# Shaping a nanobody against an MmcQ family protein

The target is an MmcQ family protein from the bacterial phylum Bacillota, and the sequence used here may represent a single domain.

Target sequence: MFYNEIFDKNIFNSKLAIAYGFSKVGDYYILQSDIDVENFNVIVKIGKYSFEVNVIELPFNEEYILFNVSDSKGKFVSKIRRNVNELIEDIVKNCFTSLDYRKILLDYVKEKYGTIPEEPWEDNNHATIKTTNTKKWYGIFMSIPYKTLGLDKSGKIDVLNVKLNQELIENLIDKKHFFPAYHMNKKYWISIVLDSDVDLNLVKSLIDKSFKLVEKVKD

Starting nanobody: QWQLVESGGGLVQAGGSLRLSCTASGFTFSPGYSGWYRQTAGNEREWVALIIGGGITDYADSVKGRFTISRDNAKNTVYLQMNSLKPEDTAVYYCTAKRHGVGQPAEEYWGQGTPVTVSS

In silico complex, binder last:
Amino acid sequence: MFYNEIFDKNIFNSKLAIAYGFSKVGDYYILQSDIDVENFNVIVKIGKYSFEVNVIELPFNEEYILFNVSDSKGKFVSKIRRNVNELIEDIVKNCFTSLDYRKILLDYVKEKYGTIPEEPWEDNNHATIKTTNTKKWYGIFMSIPYKTLGLDKSGKIDVLNVKLNQELIENLIDKKHFFPAYHMNKKYWISIVLDSDVDLNLVKSLIDKSFKLVEKVKD
Amino acid sequence: QWQLVESGGGLVQAGGSLRLSCTASGFTFSPGYSGWYRQTAGNEREWVALIIGGGITDYADSVKGRFTISRDNAKNTVYLQMNSLKPEDTAVYYCTAKRHGVGQPAEEYWGQGTPVTVSS
Repeated sequence: MFYNEIFDKNIFNSKLAIAYGFSKVGDYYILQSDIDVENFNVIVKIGKYSFEVNVIELPFNEEYILFNVSDSKGKFVSKIRRNVNELIEDIVKNCFTSLDYRKILLDYVKEKYGTIPEEPWEDNNHATIKTTNTKKWYGIFMSIPYKTLGLDKSGKIDVLNVKLNQELIENLIDKKHFFPAYHMNKKYWISIVLDSDVDLNLVKSLIDKSFKLVEKVKD
Repeated sequence: QWQLVESGGGLVQAGGSLRLSCTASGFTFSPGYSGWYRQTAGNEREWVALIIGGGITDYADSVKGRFTISRDNAKNTVYLQMNSLKPEDTAVYYCTAKRHGVGQPAEEYWGQGTPVTVSS
């Protein structure tokens, strides 16, 4: 089973992985780990943008195929999945560096514009940035499901909405990092996916354009 | 107190065969990672072969089809069968093993190495 979405928010650190217990083998890193389930073991294989997990049943060393079946049900399969998830979380914590582009970009606007982010919803999901002069939003940070963007991926990703000229929005839309705005007027707003592959300098320049656009308009 | 002891190295003519053995004491190889690495003077250790739980094996491209790794769990021993040996296979061969469990430090074991010389 593959967990490649880990790379969307995390950078693999090979030195930390070796210290954790991974072995470098050609172009990939491999770990075999015990889990708290009798007669089961887990193999983790990390390559370039690949995170693969195989569950092995002892003593015959056969792959536990029910783990790979997404609609398989039962208390035992669920127990295996919980233990595998605990292992994956431990590996991510110790072998990866978390990317917090929201924090980096919030620090950028604080330093450049003196902006203090607001969290108007008590869900810890949203952060808004406003101009000091006009008190209008020039960006909204949120975490949304990939499926909300029309992507066939499980989980959530950080997104930043900014205000731009309509022509620029139309030229930027690529359905990869730049999407029609989520929950805002698609004519004047764009959604930016903040994964590990996004051009952070471009994002900063778009934030600056949004600030300038919003700052000019006084009510 | 753990130990890995390699044996089976030596001098062999090109085209010949050797079988390396690595016996563990103080810990158990299965189901953990076991591997062979080799090193020539002035170079970093290079990966040769692995065997891991489930009987999964893999090989460096330079030895694939010529070398076979195996494990005898009853003897707590890992083997490297080296066939069709070439002068470029000349190196010191090291056995290694690793064990891991969530919330515990990884355990890594290395042998002292066994020299292999392949004459042309």

The site centres on the target's beta strands, where nonpolar V25 and I30 mix with polar S23, Y28 and Q32, and extends to nearby loops and helices. Numbering is sequential along each chain and follows no antibody scheme. None of these binders has been made or tested, so every structure and outcome is a computed prediction.

At the start, the binder's CDR1 and CDR2 loops lie against the strands, with framework W47 resting on target V25. CDR3 reaches target Y20, the acidic loop residue D34 and the helix carrying L87 and D90. Each design applies a few swaps to the working design, meaning the best binder so far.

## 1. D58->L and K98->G

Swapping D58->L in CDR2 and K98->G in CDR3 sharply reduces predicted binding. Binder D58 normally hydrogen bonds to target Y28, and K98 to target S23 and the backbone of F22. Neither replacement has a side chain that can make those bonds, a plausible cause, though the variant has no reliable pose to inspect. The starting nanobody remains the working design.

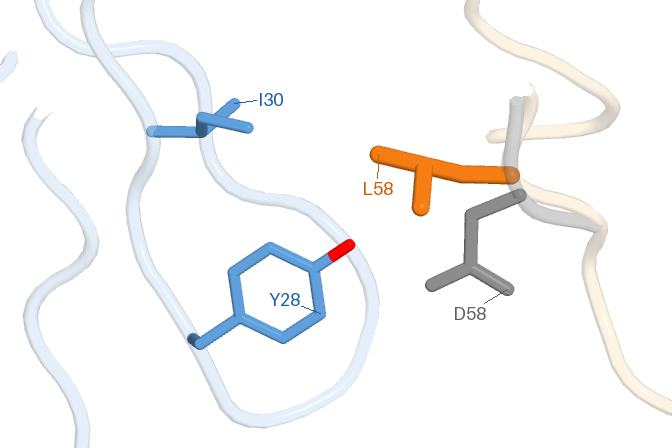
D58->L is laid onto the earlier pose, with the old side chain gray, the new one orange and target Y28 and I30 blue. The close-ups each come from a single predicted structure, whose polar contacts are dashed; the discussion ignores those that don't recur across predictions.

## 2. P31->Q and H100->Y

With P31->Q in CDR1 and H100->Y in CDR3, predicted binding is greatly reduced. The original proline rests on target N41 and L58, while the histidine nestles against target Y20, L31 and S33, hydrogen bonding to Y20 and S33. Tyrosine may be too long for that niche, and glutamine may loosen CDR1, but the new arrangement is uncertain.

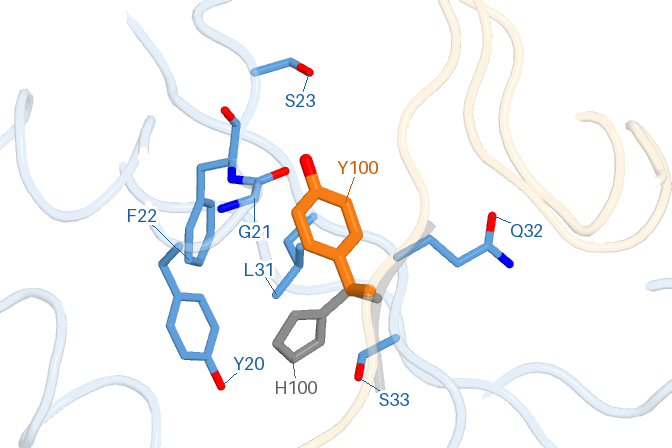
H100->Y is overlaid on the earlier pose among target Y20, S23, L31 and S33.

## 3. Y33->V and L50->K

Pairing Y33->V in CDR1 with L50->K in CDR2 reduces predicted binding by a wide margin. The tyrosine covers target S23 and I30, and the leucine meets target V25. No dependable pose emerges, but valine offers less reach, and lysine would bring a charge to a nonpolar contact.

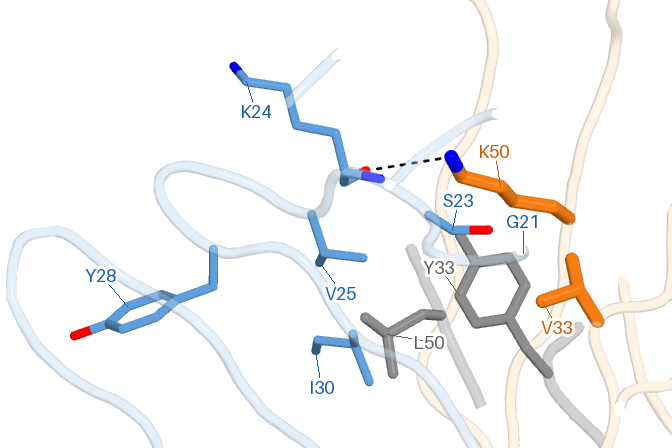
Y33->V and L50->K appear with target S23, V25, Y28 and I30.

## 4. G32->S and I52->F

G32->S in CDR1 and I52->F in CDR2 leave predicted binding much reduced. Binder G32 only grazes target Q32, whereas I52 lies against target I30 and Q32. A rigid aromatic ring may fit poorly there, although the variant cannot be placed well enough to tell.

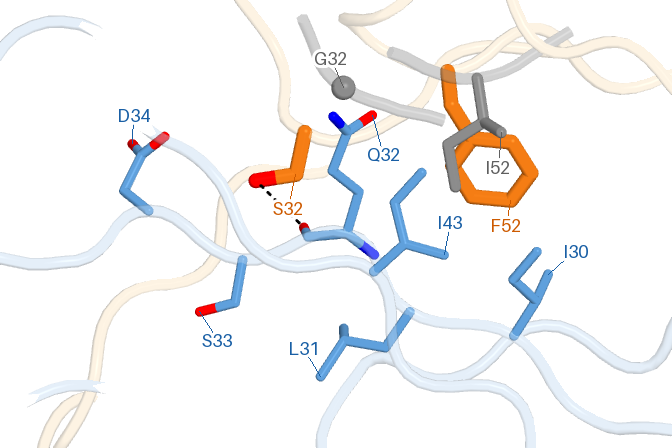
I52->F and G32->S are shown near target I30, Q32 and I43.

## 5. G32->I and R99->F

This design combines G32->I with R99->F in CDR3, and predicted binding is heavily reduced. Phenylalanine cannot replace the arginine's salt bridge to target D34, and isoleucine adds bulk where glycine skims target Q32. Either could be responsible, and the new contacts are unresolved.

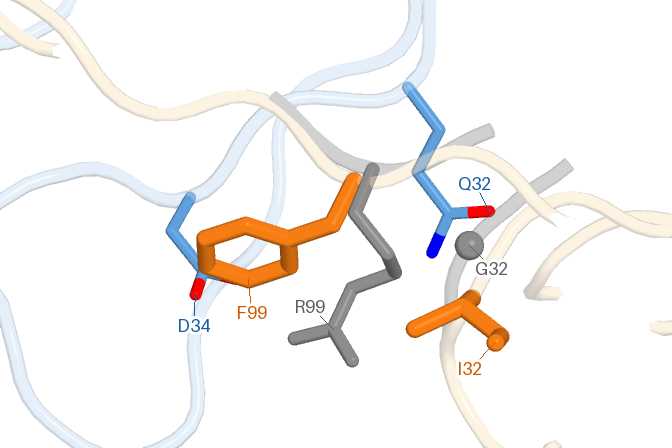
G32->I and R99->F are drawn with target Q32 and D34.

## 6. I52->L and G55->L

After the CDR2 swaps I52->L and G55->L, predicted binding is essentially unchanged. Binder L52 keeps target I30 and trades Q32 for nonpolar I43, while L55 leans on target N61, which glycine hardly reached. The binder's G53 backbone also bonds to N61, and its V102 meets target E86. These extra contacts bring no clear benefit, and the swaps are not kept.

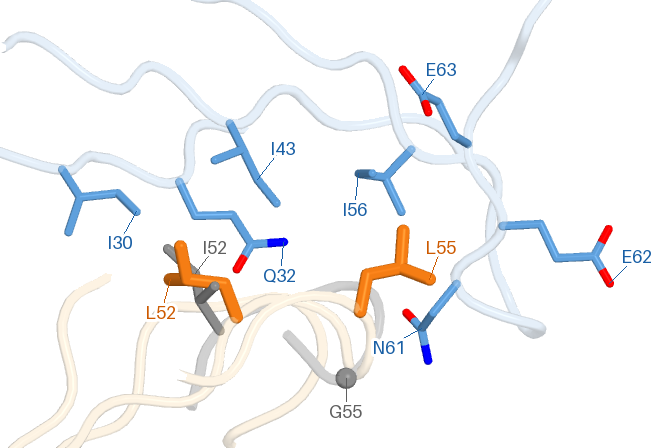
I52->L and G55->L appear beside target I30, Q32, I43 and N61.

## 7. G32->Y, Y33->S, I52->N and G53->S

Making G32->Y and Y33->S in CDR1 along with I52->N and G53->S in CDR2 reduces predicted binding. In the working design, binder Y33 and I52 both cover target I30, and the G53 backbone bonds to target Q32. Serine and asparagine would probably shield I30 less well, though the pose is too uncertain to confirm it.

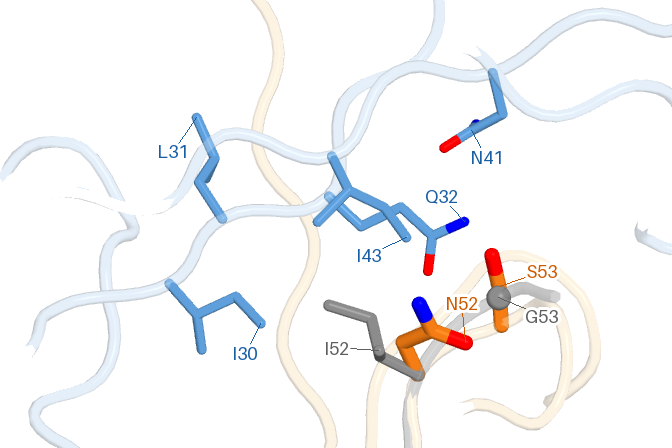
G53->S and I52->N are laid onto the earlier pose near target I30, Q32 and N41.

## 8. V102->F and G103->R

With V102->F and G103->R in CDR3, predicted binding is reduced. Phenylalanine retains valine's contacts with target L87 and D90, adds E86 and makes a backbone hydrogen bond to D34. Arginine merely brushes target E86, much as glycine brushed D90. The contacts do not explain the decline.

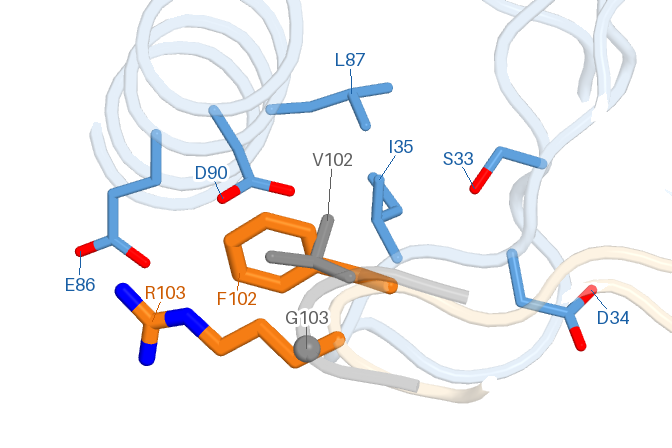
V102->F and G103->R are shown with target D34, E86, L87 and D90.

## 9. I52->M, G53->R, G55->F and V102->I

Together, I52->M, G53->R, G55->F and V102->I leave predicted binding about the same. Binder M52 adds target I43 to its contacts, R53 forms a salt bridge with target D34 and touches L58, and I102 adds target E86. Binder F55 scarcely reaches target N61. Meanwhile, binder P31 loses target N41 and L58, so gains and losses may cancel. The working design stays as it is.

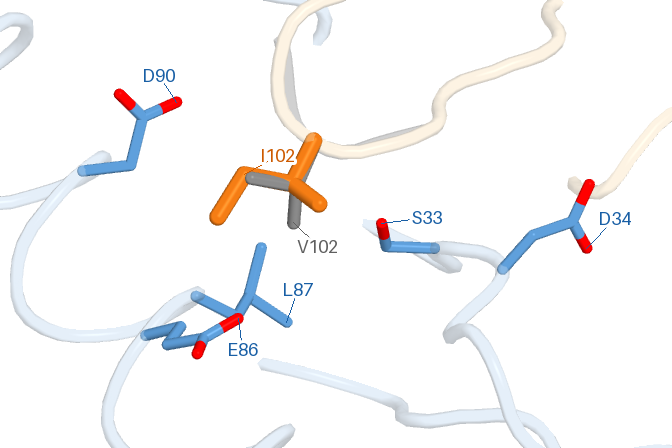
V102->I is drawn beside target E86, L87 and D90.

## 10. I56->V and V102->Y

The binder swaps I56->V in CDR2 and V102->Y in CDR3 reduce predicted binding. The isoleucine has only a glancing contact with target I43, while the original valine sits against target L87 and D90. There is no trustworthy pose, but the echo of design 8 suggests that an aromatic ring suits position 102 poorly.

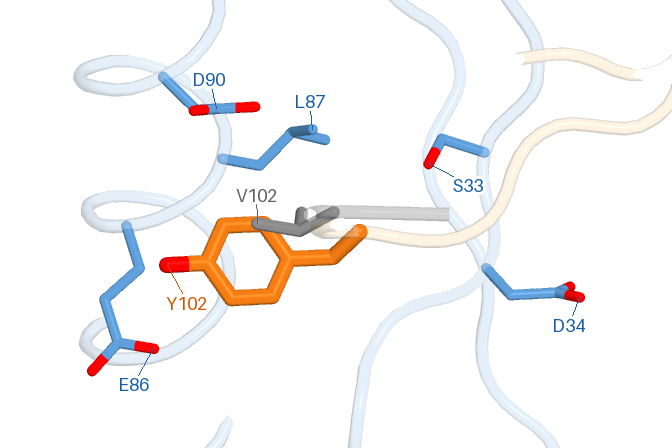
V102->Y appears with target D34, E86, L87 and D90.

## 11. I52->W and K98->R

I52->W and K98->R enlarge both side chains, and predicted binding is reduced. Tryptophan may crowd the spot that isoleucine occupies against target I30 and Q32. Arginine keeps lysine's charge but may not reproduce its hydrogen bonds to target F22 and S23. With the binder's placement unclear, both ideas remain tentative.

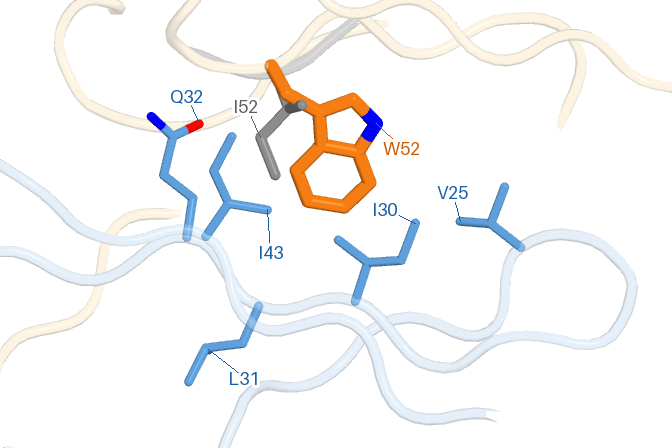
I52->W is shown among target V25, I30, Q32 and I43.

## 12. D58->W and V102->H

Combining D58->W with V102->H reduces predicted binding. Tryptophan gives up aspartate's hydrogen bond to target Y28 and lies on V25 and I30. Binder Y33 and I52 both lose I30, perhaps displaced by the new ring, although Y33 gains a bond to target S23. Histidine bonds to the target backbone at D34 and E86 but loses valine's contact with D90.

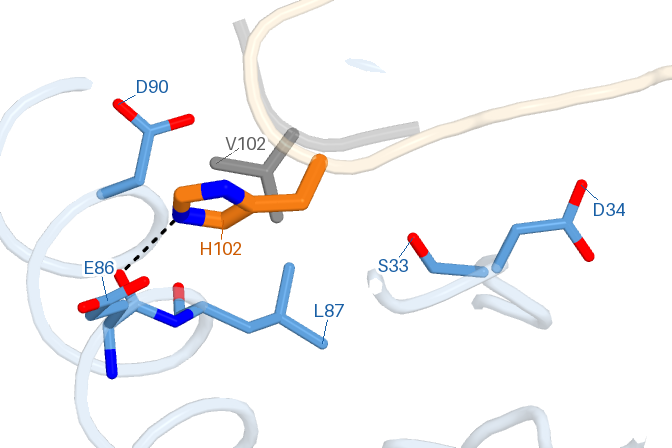
V102->H is drawn with target D34, E86, L87 and D90.

## 13. I52->V and K98->L

When I52->V accompanies K98->L, predicted binding is severely reduced. Valine shortens the side chain facing target I30 and Q32, and leucine lacks the amino group that bonds to target F22 and S23. The variant finds no convincing pose. As in design 1, losing the lysine is a reasonable suspect.

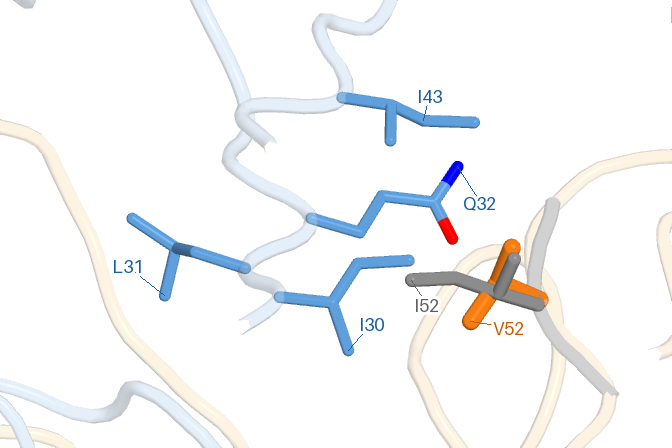
I52->V is superimposed on the earlier pose beside target I30, Q32 and I43.

## 14. G53->A and V102->P

With G53->A in CDR2 and V102->P in CDR3, predicted binding is greatly improved. Alanine preserves the backbone bond to target Q32 and adds a nonpolar contact with target I56. Proline lies against target D34 and I35, whereas valine met L87 and D90. Binder I52 shifts from target I30 and Q32 to I43, and binder P31 leaves target N41.

Both swaps restrict backbone motion, which may help hold the loops in a suitable shape, but their contributions cannot be separated. This becomes the working design.

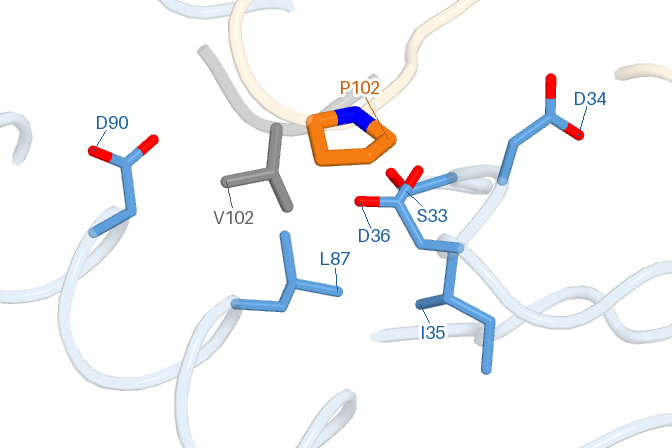
V102->P appears with target D34, I35, L87 and D90.

## 15. I52->L and G54->L

Adding I52->L and G54->L in CDR2 strongly reduces predicted binding. In the working design, binder I52 touches target I43 and the G54 backbone bonds to target N61. The new pose is unreliable, but leucine at 52 was tolerated in design 6, so suspicion falls on position 54, where the loop may need glycine's flexibility.

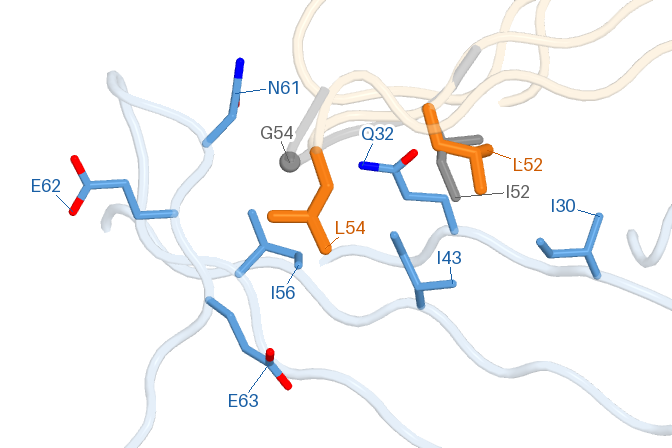
G54->L and I52->L are shown near target I30, I43, I56 and N61.

## 16. I52->H, D58->W, K98->Y and G101->R

This design carries I52->H, D58->W, K98->Y and G101->R, and predicted binding is sharply reduced. Binder H52 gains hydrogen bonds to target Q32 and N41, and R101 forms a salt bridge with target D34. However, binder W58 exchanges the bond to target Y28 for nonpolar contacts, Y98 loses the bonds to target F22 and S23, and A53 leaves target I56. Those losses appear to outweigh the additions.

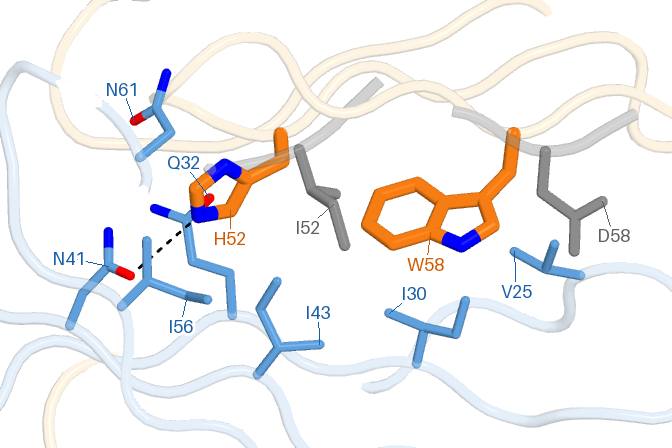
I52->H and D58->W are drawn among target V25, I30, Q32, N41 and I43.

## 17. I52->L, G101->S, G103->R and A106->V

I52->L joins the CDR3 swaps G101->S, G103->R and A106->V, and predicted binding is improved. Binder L52 spans target I30 as well as I43. Formerly faint contacts firm up as binder S101 hydrogen bonds to target D34 and V106 settles on target Y20 and G21. Binder R103 bonds through its backbone to target D90, where glycine had no stable partner.

Elsewhere, binder Y33, K98 and H100 gain hydrogen bonds to target S23, G21 and Y20 respectively, while P102 leaves target D34 and I35. The benefit may be spread across these adjustments, and all four swaps enter the working design.

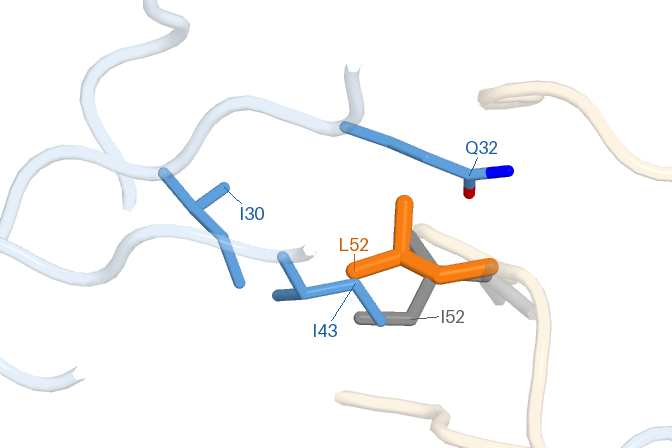
I52->L is shown with target I30, Q32 and I43.

## 18. P31->A, G32->Y, Y33->N and S101->K

Changing CDR1 with P31->A, G32->Y and Y33->N, plus S101->K in CDR3, greatly reduces predicted binding. Binder A31 loses proline's contacts with target Q32 and L58, Y32 finds no lasting partner, and N33 bonds to the target's Q32 backbone instead of S23. Lysine touches target D34 without serine's hydrogen bond.

Binder L50, L52 and A53 also lose contacts, suggesting that the disturbance spreads into CDR2. A new salt bridge from binder R103 to target E86 does not compensate, and the swaps are dropped.

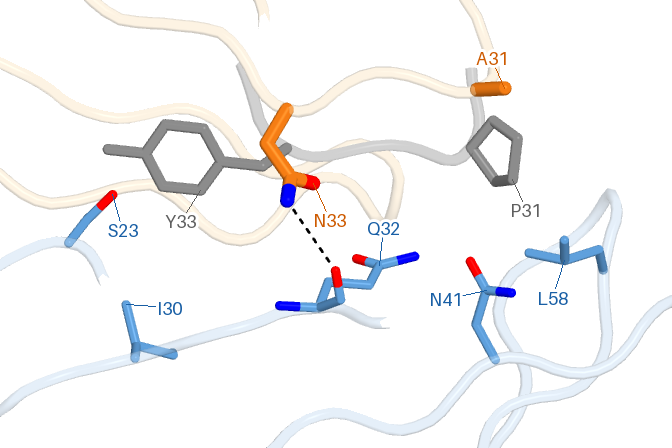
Y33->N and P31->A appear with target S23, Q32, N41 and L58.

## What this target wants from a binder

The best binder overall is design 17, with predicted binding greatly improved over the start. It carries I52->L, G53->A, G101->S, V102->P, G103->R and A106->V, and its interface is modelled with confidence.

Final sequence: QWQLVESGGGLVQAGGSLRLSCTASGFTFSPGYSGWYRQTAGNEREWVALILAGGITDYADSVKGRFTISRDNAKNTVYLQMNSLKPEDTAVYYCTAKRHSPRQPVEEYWGQGTPVTVSS

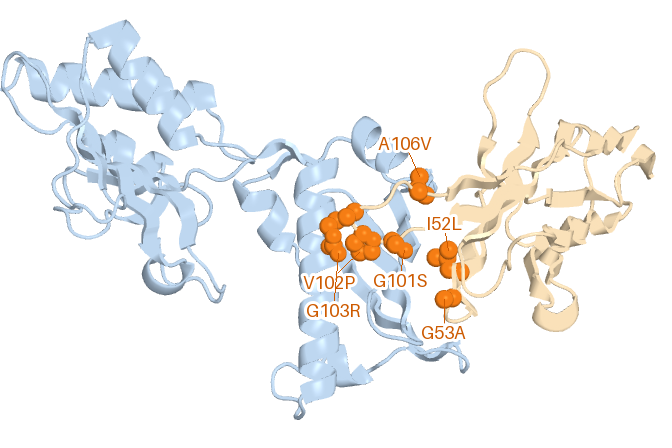
The whole final complex shows the target in pale blue, the binder in pale orange and the side chains that differ from the start as orange spheres.

The predictions favor keeping the binder's polar anchors: D58 for target Y28, K98 for target G21, F22 and S23, and H100 for target Y20, S33 and D34. In CDR1, they favor P31 against target Q32 and L58, glycine at 32, and Y33 against target S23. Every design replacing one of these has reduced predicted binding, though no swap was tried alone.

Across the strands, the preferred side chains are nonpolar: binder W47 and L50 on target V25, leucine at 52 on target I30 and I43, and a small alanine at 53 on target I56. Binder G54 stays a glycine, offering its backbone to target N61. In CDR3, the favored combination is serine at 101 for target D34, proline at 102 (now against target L87), arginine at 103 with its backbone bonded to target D90, and valine at 106 on target Y20 and G21.

The predictions argue against aromatic rings at binder positions 52 and 102, and against trading an established hydrogen bond for more bulk. They favor compact additions that leave the polar anchors in place.